The target was the IRS-type PTB domain of human Docking protein 3: EVGEFPVVVQRTEAATRCQLKGPALLVLGPDAIQLREAKGTQALYSWPYHFLRKFGSDKGVFSFEAGRRCHSGEGLFAFSTPCAPDLCRAVAGAIARQRERLPEL

The starting binder was a nanobody, numbered here sequentially along its chain: QVQLQESGGGLVQPGGSLRLSCAASGFTSGDALMSWVRQAPGEGREWVSSIWLENGRTWYADSVKGRFTIARDNVKNTLYLLMDSLKSDDTAVYYCAKVSYSSDGNPKHYWGQGTQVTVSS

Modelled complex:
């Protein structure tokens, strides 16, 4: 399952450390959120849902807090988009479907 | 600074068509994500469609895919939403939104005042 959401990366300490800024595409897979270049197909980062501490949306911003096990390192990543509430719901849905496939161990 | 003004809403029969316009004025430098978002009575805002100004790439919500078309006119700095095969579920206030990118700061968000679309059934 794939959902694609156009976003603009907000400047946070974690995003700056990862050299992430500006236009991008968030792609929701069955097990992870992937960030891709806005103009190409190159994946920049992937955040497994298991390694996220929290996520949410507020006032046109979608955000999540990556845990230490993420390849990006830990920290807050935030993305501006008019579809932030829709994106947040899609992430919640993807996590729920993942839990149905991979029951608590 | 940046101002967005929607127009083109109105009353239309099911199966009908409308074209919404969003005139943008003010700040124009850099790339931006332009969007249509709607809000039905008593509902939260629902994203409808987006277009990335630099490359023209578009996205649509599943509920409107195949019926609505987002387009822009860069000379007039105007965003359009062409709506076909309208249904009563499309009744809402339609807002134009812009997210601009600035290399020196966080993106900025802009919203219009909205235009009412009513599909009578």
């Amino acid at each position: 399952e794939v959902g694609e959401f156009p976003v603009v990366v907000q400047r946070t300490e974690a995003a700056t450390r990862c050299q992430l800024k500006g236009p991008a595409l968030l792609v929701l897979g069955p097990d992870a959120i992937q960030l891709r270049e806005a103009k190409g197909t190159q994946a920049l980062y992937s955040w497994p849902y298991h390694f996220l501490r929290k996520f949410g949306s507020d006032k046109g911003v979608f955000s999540f807090e990556a845990g230490r096990r993420c390849h990006s390192g830990e920290g807050l990543f935030a993305f501006s988009t008019p579809c932030a509430p829709d994106l947040c719901r899609a992430v919640a849905g993807a996590i729920a479907r993942q839990r149905e496939r991979l029951p608590e161990l | 600074q940046v101002q967005l003004q929607e127009s083109g809403g109105g009353l239309v029969q099911p199966g009908g068509s409308l074209r919404l316009s969003c005139a943008a004025s003010g700040f124009t430098s850099g790339d931006a994500l332009m969007s249509w978002v709607r809000q039905a009575p008593g509902e939260g805002r629902e994203w409808v469609s987006s277009i990335w100004l630099e490359n023209g790439r578009t996205w649509y919500a599943d509920s409107v895919k195949g019926r609505f078309t987002i387009a822009r006119d860069n000379v007039k700095n105007t965003l359009y939403l062409l709506m076909d095969s309208l249904k009563s579920d499309d009744t809402a206030v339609y807002y134009c939104a812009k997210v601009s990118y600035s290399s020196d700061g966080n993106p900025k968000h802009y919203w219009g005042q909205g235009t009412q679309v009513t599909v009578s059934s």

The site centered on target strands bearing Pro6, Val8, Pro23, Leu25 and Ser80, with Pro82 in an adjoining loop. This largely nonpolar surface was accompanied by the charged Glu4, Arg11, Lys39 and Asp86. All structures and binding outcomes were computed predictions, not measurements. Each trial modified the best design so far, called the parent.

Trial 1 combined W52V in CDR2 with Y101K in CDR3. Trp52 had rested on target Pro6, Val8 and Pro23, and Tyr101 on Val8, Gly22 and Pro23. Relative to the parent, the pair greatly weakened the predicted association. The binder could no longer be placed reliably, perhaps because both aromatic rings covering this patch were gone.

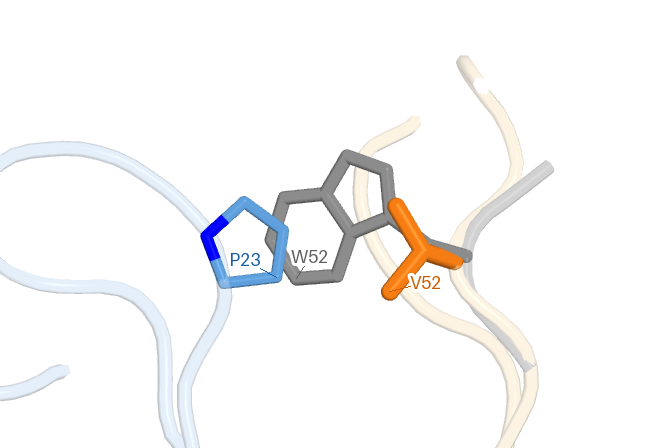
W52V near target Pro23, with the old binder overlaid on the new pose, the old side chain gray, the new one orange and the target blue. The close-ups each come from a single predicted structure, whose polar contacts are dashed; some don't hold up in repeat predictions, and the text doesn't count them.

Trial 2 made P107V in CDR3, where the proline had touched target Val8, Gln10 and Ser80. The variant was predicted to grip about as well as the parent and was not kept. Valine reached only Val8, but new hydrogen bonds from binder Arg57 to the target backbone may have compensated.

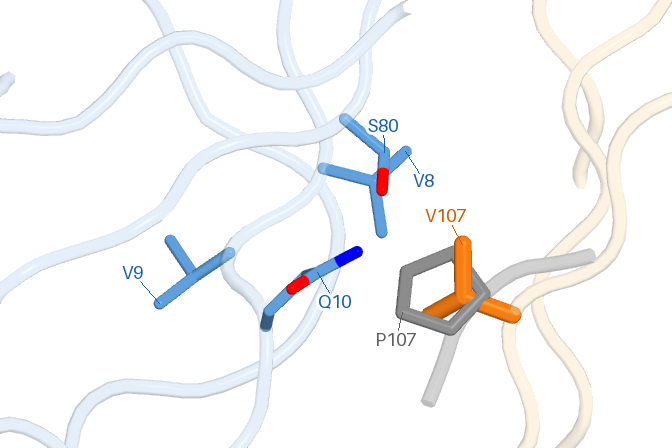
P107V with target Val8, Gln10 and Ser80.

Trial 3 paired N55Y in CDR2 with D104Q in CDR3. Asn55 had only grazed target Lys39, and Asp104 target Arg11. Predicted affinity was essentially unchanged, and the parent stayed. Tyr55 lay against Lys39 while Gln104 found no lasting partner, suggesting that these peripheral positions contributed little.

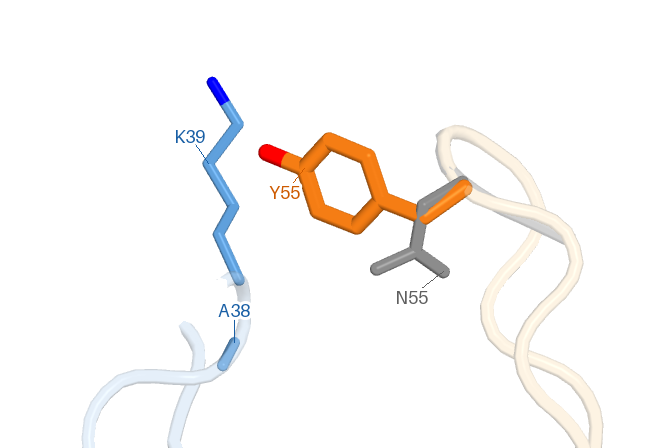
N55Y with target Ala38 and Lys39.

Trial 4 tested W52V alone, removing the indole from target Pro6, Val8 and Pro23. The computed effect was unfavorable, and the substitution was dropped. Valine retained only Pro23 and was probably too small to span the patch. The loss was milder than in trial 1, implying that Y101K had added to the damage there.

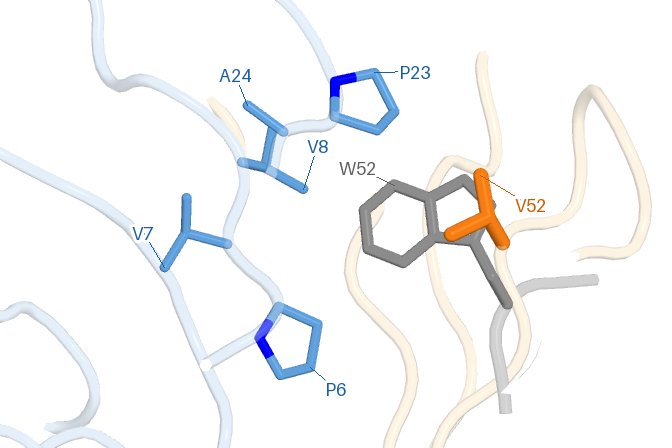
W52V with target Pro6, Val8 and Pro23.

Trial 5 introduced H109I in CDR3. The histidine had contacted target Gly60 and Ser80, forming a hydrogen bond to the latter. This variant was predicted to bind more tightly and became the parent. Ile109 gave up the hydrogen bond but kept both neighbors and added target Thr81. An aliphatic chain probably fitted here better than the ring, and a surface hydrogen bond can be cheap to lose because water competes for it.

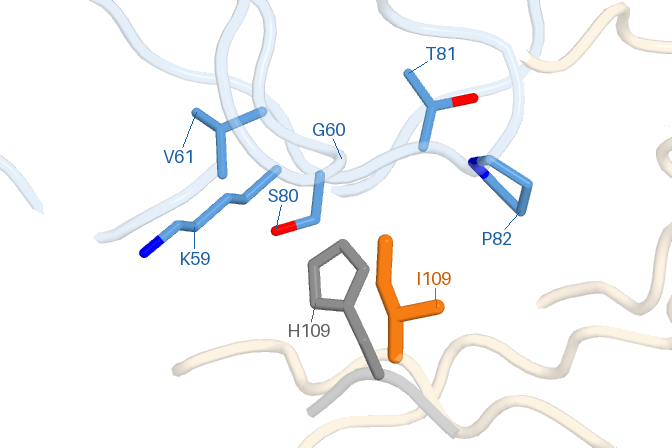
H109I with target Gly60, Ser80 and Thr81.

Trial 6 combined W59V in CDR2 with I109K. Trp59 had covered target Pro6 and Leu25 and hydrogen-bonded to Glu4, while Ile109 had touched Gly60, Ser80 and Thr81. The variant showed about the same modelled binding and was set aside. Val59 met Glu4 and Leu25, and Lys109 kept Gly60 while bonding to the backbone of target Lys59. Lysine's long aliphatic stem may have partly replaced isoleucine, as binder Trp47 took up contact with Pro6.

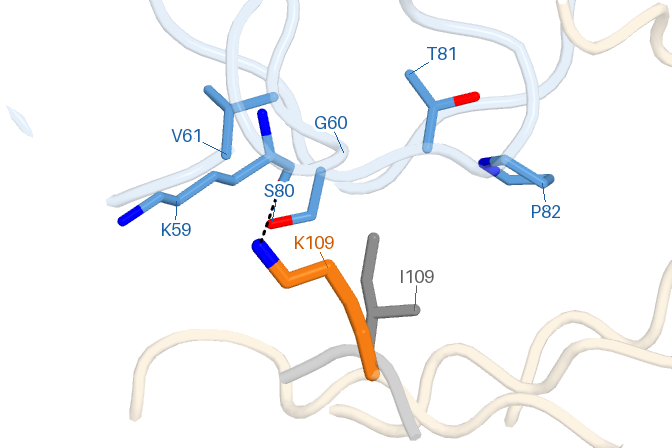
I109K with target Lys59, Gly60, Ser80 and Thr81.

Trial 7 joined S35Y in CDR1 to E54G in CDR2. Ser35 had sat against target Pro82, and Glu54 had formed a salt bridge with target Lys39. Together they weakened the predicted association and were discarded. Tyr35 kept Pro82 and gained packing and a backbone hydrogen bond at target Pro6, but Gly54 made no stable contact. Either the lost charge pair or crowding by tyrosine could have been responsible.

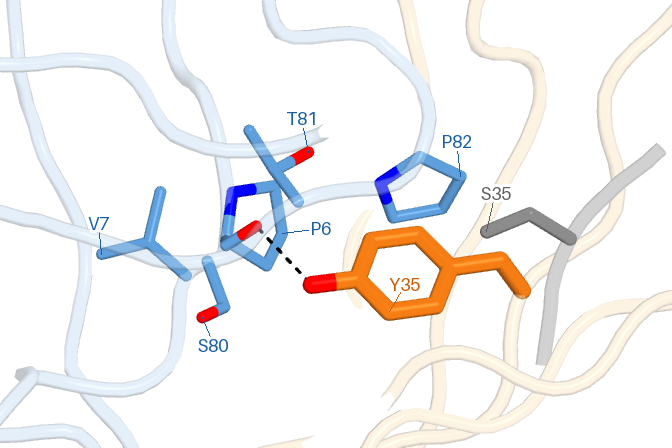
S35Y with target Pro6 and Pro82.

Trial 8 made L33M in CDR1 and V99Q in CDR3. Leu33 had touched target Pro6, and Val99 target Val8 and Pro82. The effect on computed binding was unfavorable, so the parent stood. Met33 extended to target Thr81 and Pro82, and Gln99 hydrogen-bonded to Ser80. Burying a polar amide may have cost more than those bonds repaid, although the substitutions were not tested separately.

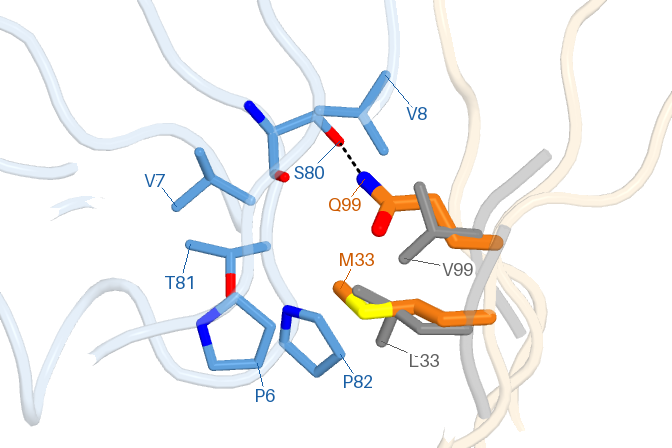
V99Q and L33M with target Pro6, Val8, Ser80 and Pro82.

Trial 9 applied L33W, enlarging the residue that rested on target Pro6. This binder was predicted to hold the target far more loosely and was rejected. Trp33 spread over target Pro6, Val7, Val8 and Pro23, while binder Trp52 lost Pro6 and Pro23. The two indoles appeared to compete for one surface.

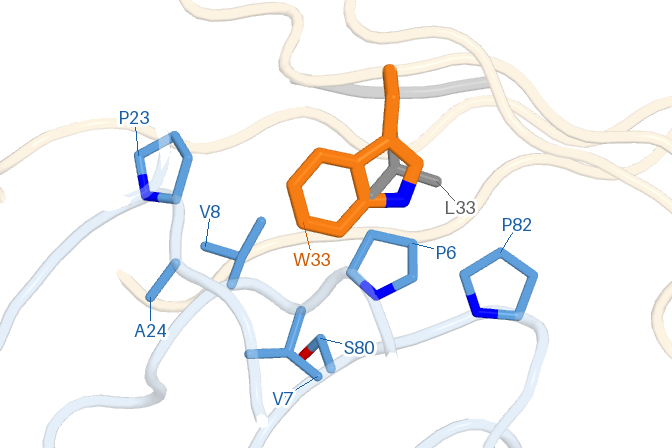
L33W with target Pro6, Val7, Val8 and Pro23.

Trial 10 made R57H in CDR2, where arginine had formed a salt bridge with target Glu4. The variant showed poorer predicted binding and was not retained. Histidine, shorter and mostly uncharged, merely brushed target Ala38, and binder Trp59 also lost its hydrogen bond to Glu4. Losing both interactions with that carboxylate may explain the decline.

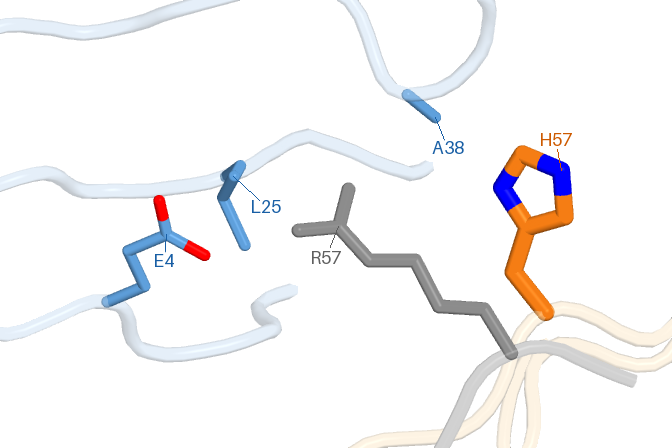
R57H with target Glu4, Leu25 and Ala38.

Trial 11 combined D31N in CDR1 with W52F. Asp31 had lacked a stable contact, whereas Trp52 in this parent had touched target Pro6, Pro23, Ala24 and Ala38. The pair slightly strengthened the predicted association, and both were carried forward. Asn31 remained unengaged, and Phe52 exchanged Ala24 for target Leu25 while keeping the other contacts. A smaller ring seemed to preserve coverage that valine could not, though a contribution from removing the charge at 31 could not be excluded.

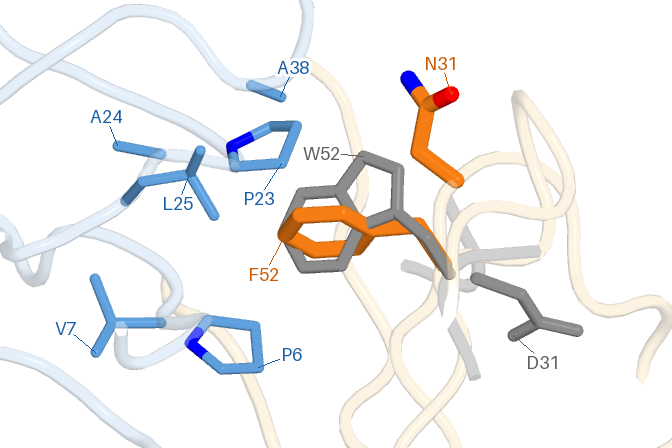
W52F and D31N with target Pro6, Pro23, Leu25 and Ala38.

Trial 12 paired N55V with R57K. Asn55 had skimmed target Ala38 and Lys39, and Arg57 had paired with Glu4. The modelled grip was about the same, leaving the parent in place. Val55 leaned on Lys39, and Lys57 preserved the salt bridge, suggesting that a long cationic side chain could replace arginine where histidine could not.

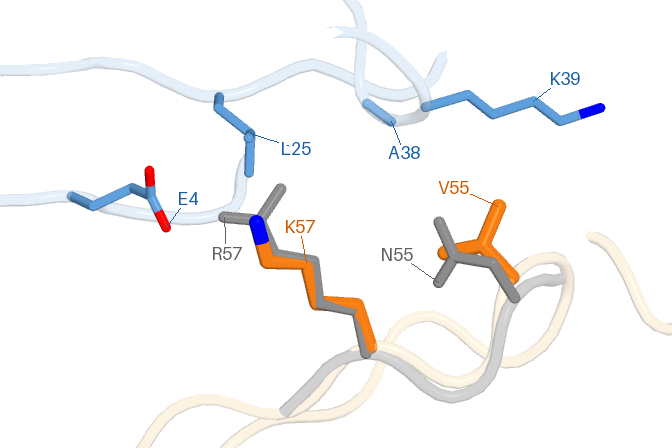
R57K and N55V with target Glu4, Ala38 and Lys39.

Trial 13 repeated L33W, again replacing the leucine on target Pro6, but in the parent carrying Asn31 and Phe52. It was predicted to bind much like that parent and was not adopted. Trp33 now contacted target Pro6, Leu25 and Ala38 and hydrogen-bonded to the Val7 backbone, while Phe52 left Pro6 and gained Lys39. The large penalty of trial 9 had vanished, plausibly because the smaller ring at 52 let the indole settle differently.

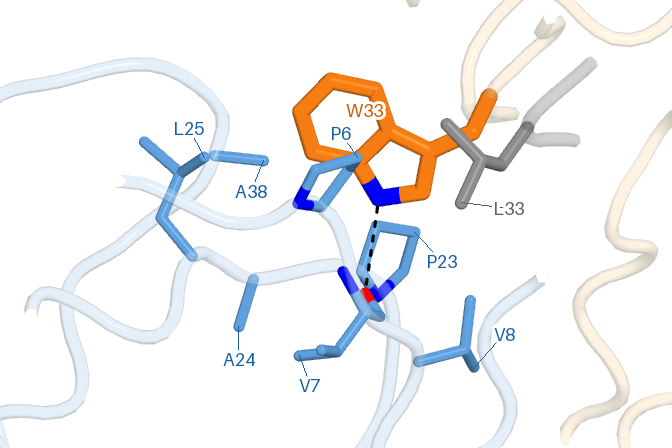
L33W with target Pro6, Val7, Leu25 and Ala38.

Trial 14 combined L33W with L53V in CDR2. Leu33 had lain on target Pro6, and Leu53 had made no lasting target contact. The computed effect was slightly favorable, and both were kept. Trp33 made the same contacts as in trial 13, and binder Ala32 and Trp47 reached target Pro23 and Pro6, respectively, although the Arg57 salt bridge was lost. The comparison with trial 13 pointed to L53V for the small gain, but Val53 had no stable target contact to explain it.

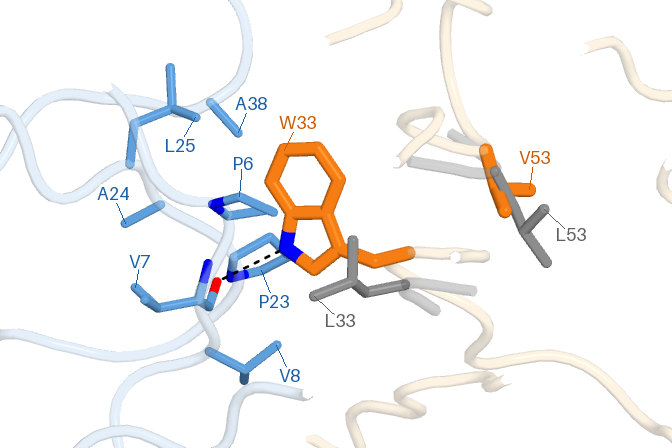
L33W and L53V with target Pro6, Val7, Pro23, Leu25 and Ala38.

The best design thus carried D31N, L33W, W52F, L53V and H109I, and was predicted, with a confidently modelled interface, to bind far better than the starting nanobody: QVQLQESGGGLVQPGGSLRLSCAASGFTSGNAWMSWVRQAPGEGREWVSSIFVENGRTWYADSVKGRFTIARDNVKNTLYLLMDSLKSDDTAVYYCAKVSYSSDGNPKIYWGQGTQVTVSS

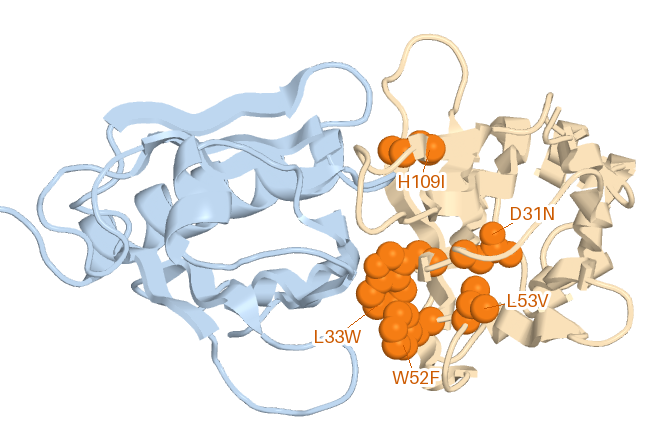
The final complex, with the target pale blue, the binder pale orange and the substituted side chains as orange spheres.

The predictions favored a binder that covered the target's nonpolar strands with aromatic rings of compatible size. Binder Trp33 and Phe52 shared the surface around target Pro6, Pro23 and Leu25, supported by Trp47 and Tyr101. Binder Val99 lay over target Val8 and Pro82, and isoleucine was preferred to histidine at 109, beside target Gly60 and Ser80. Among charged residues, the results were consistent with keeping Glu54 opposite target Lys39 and arginine or lysine at 57, although the bridge to target Glu4 was itself dispensable. Binder positions 55, 104 and 107 tolerated the changes tried.

The predictions disfavored valine at 52, especially with lysine at 101, tryptophans at both 33 and 52, and histidine at 57. The pairs S35Y with E54G and L33M with V99Q also lost ground despite making new hydrogen bonds. Added contacts alone did not ensure better predicted binding, and a large side chain appeared useful only when its neighbors left it room.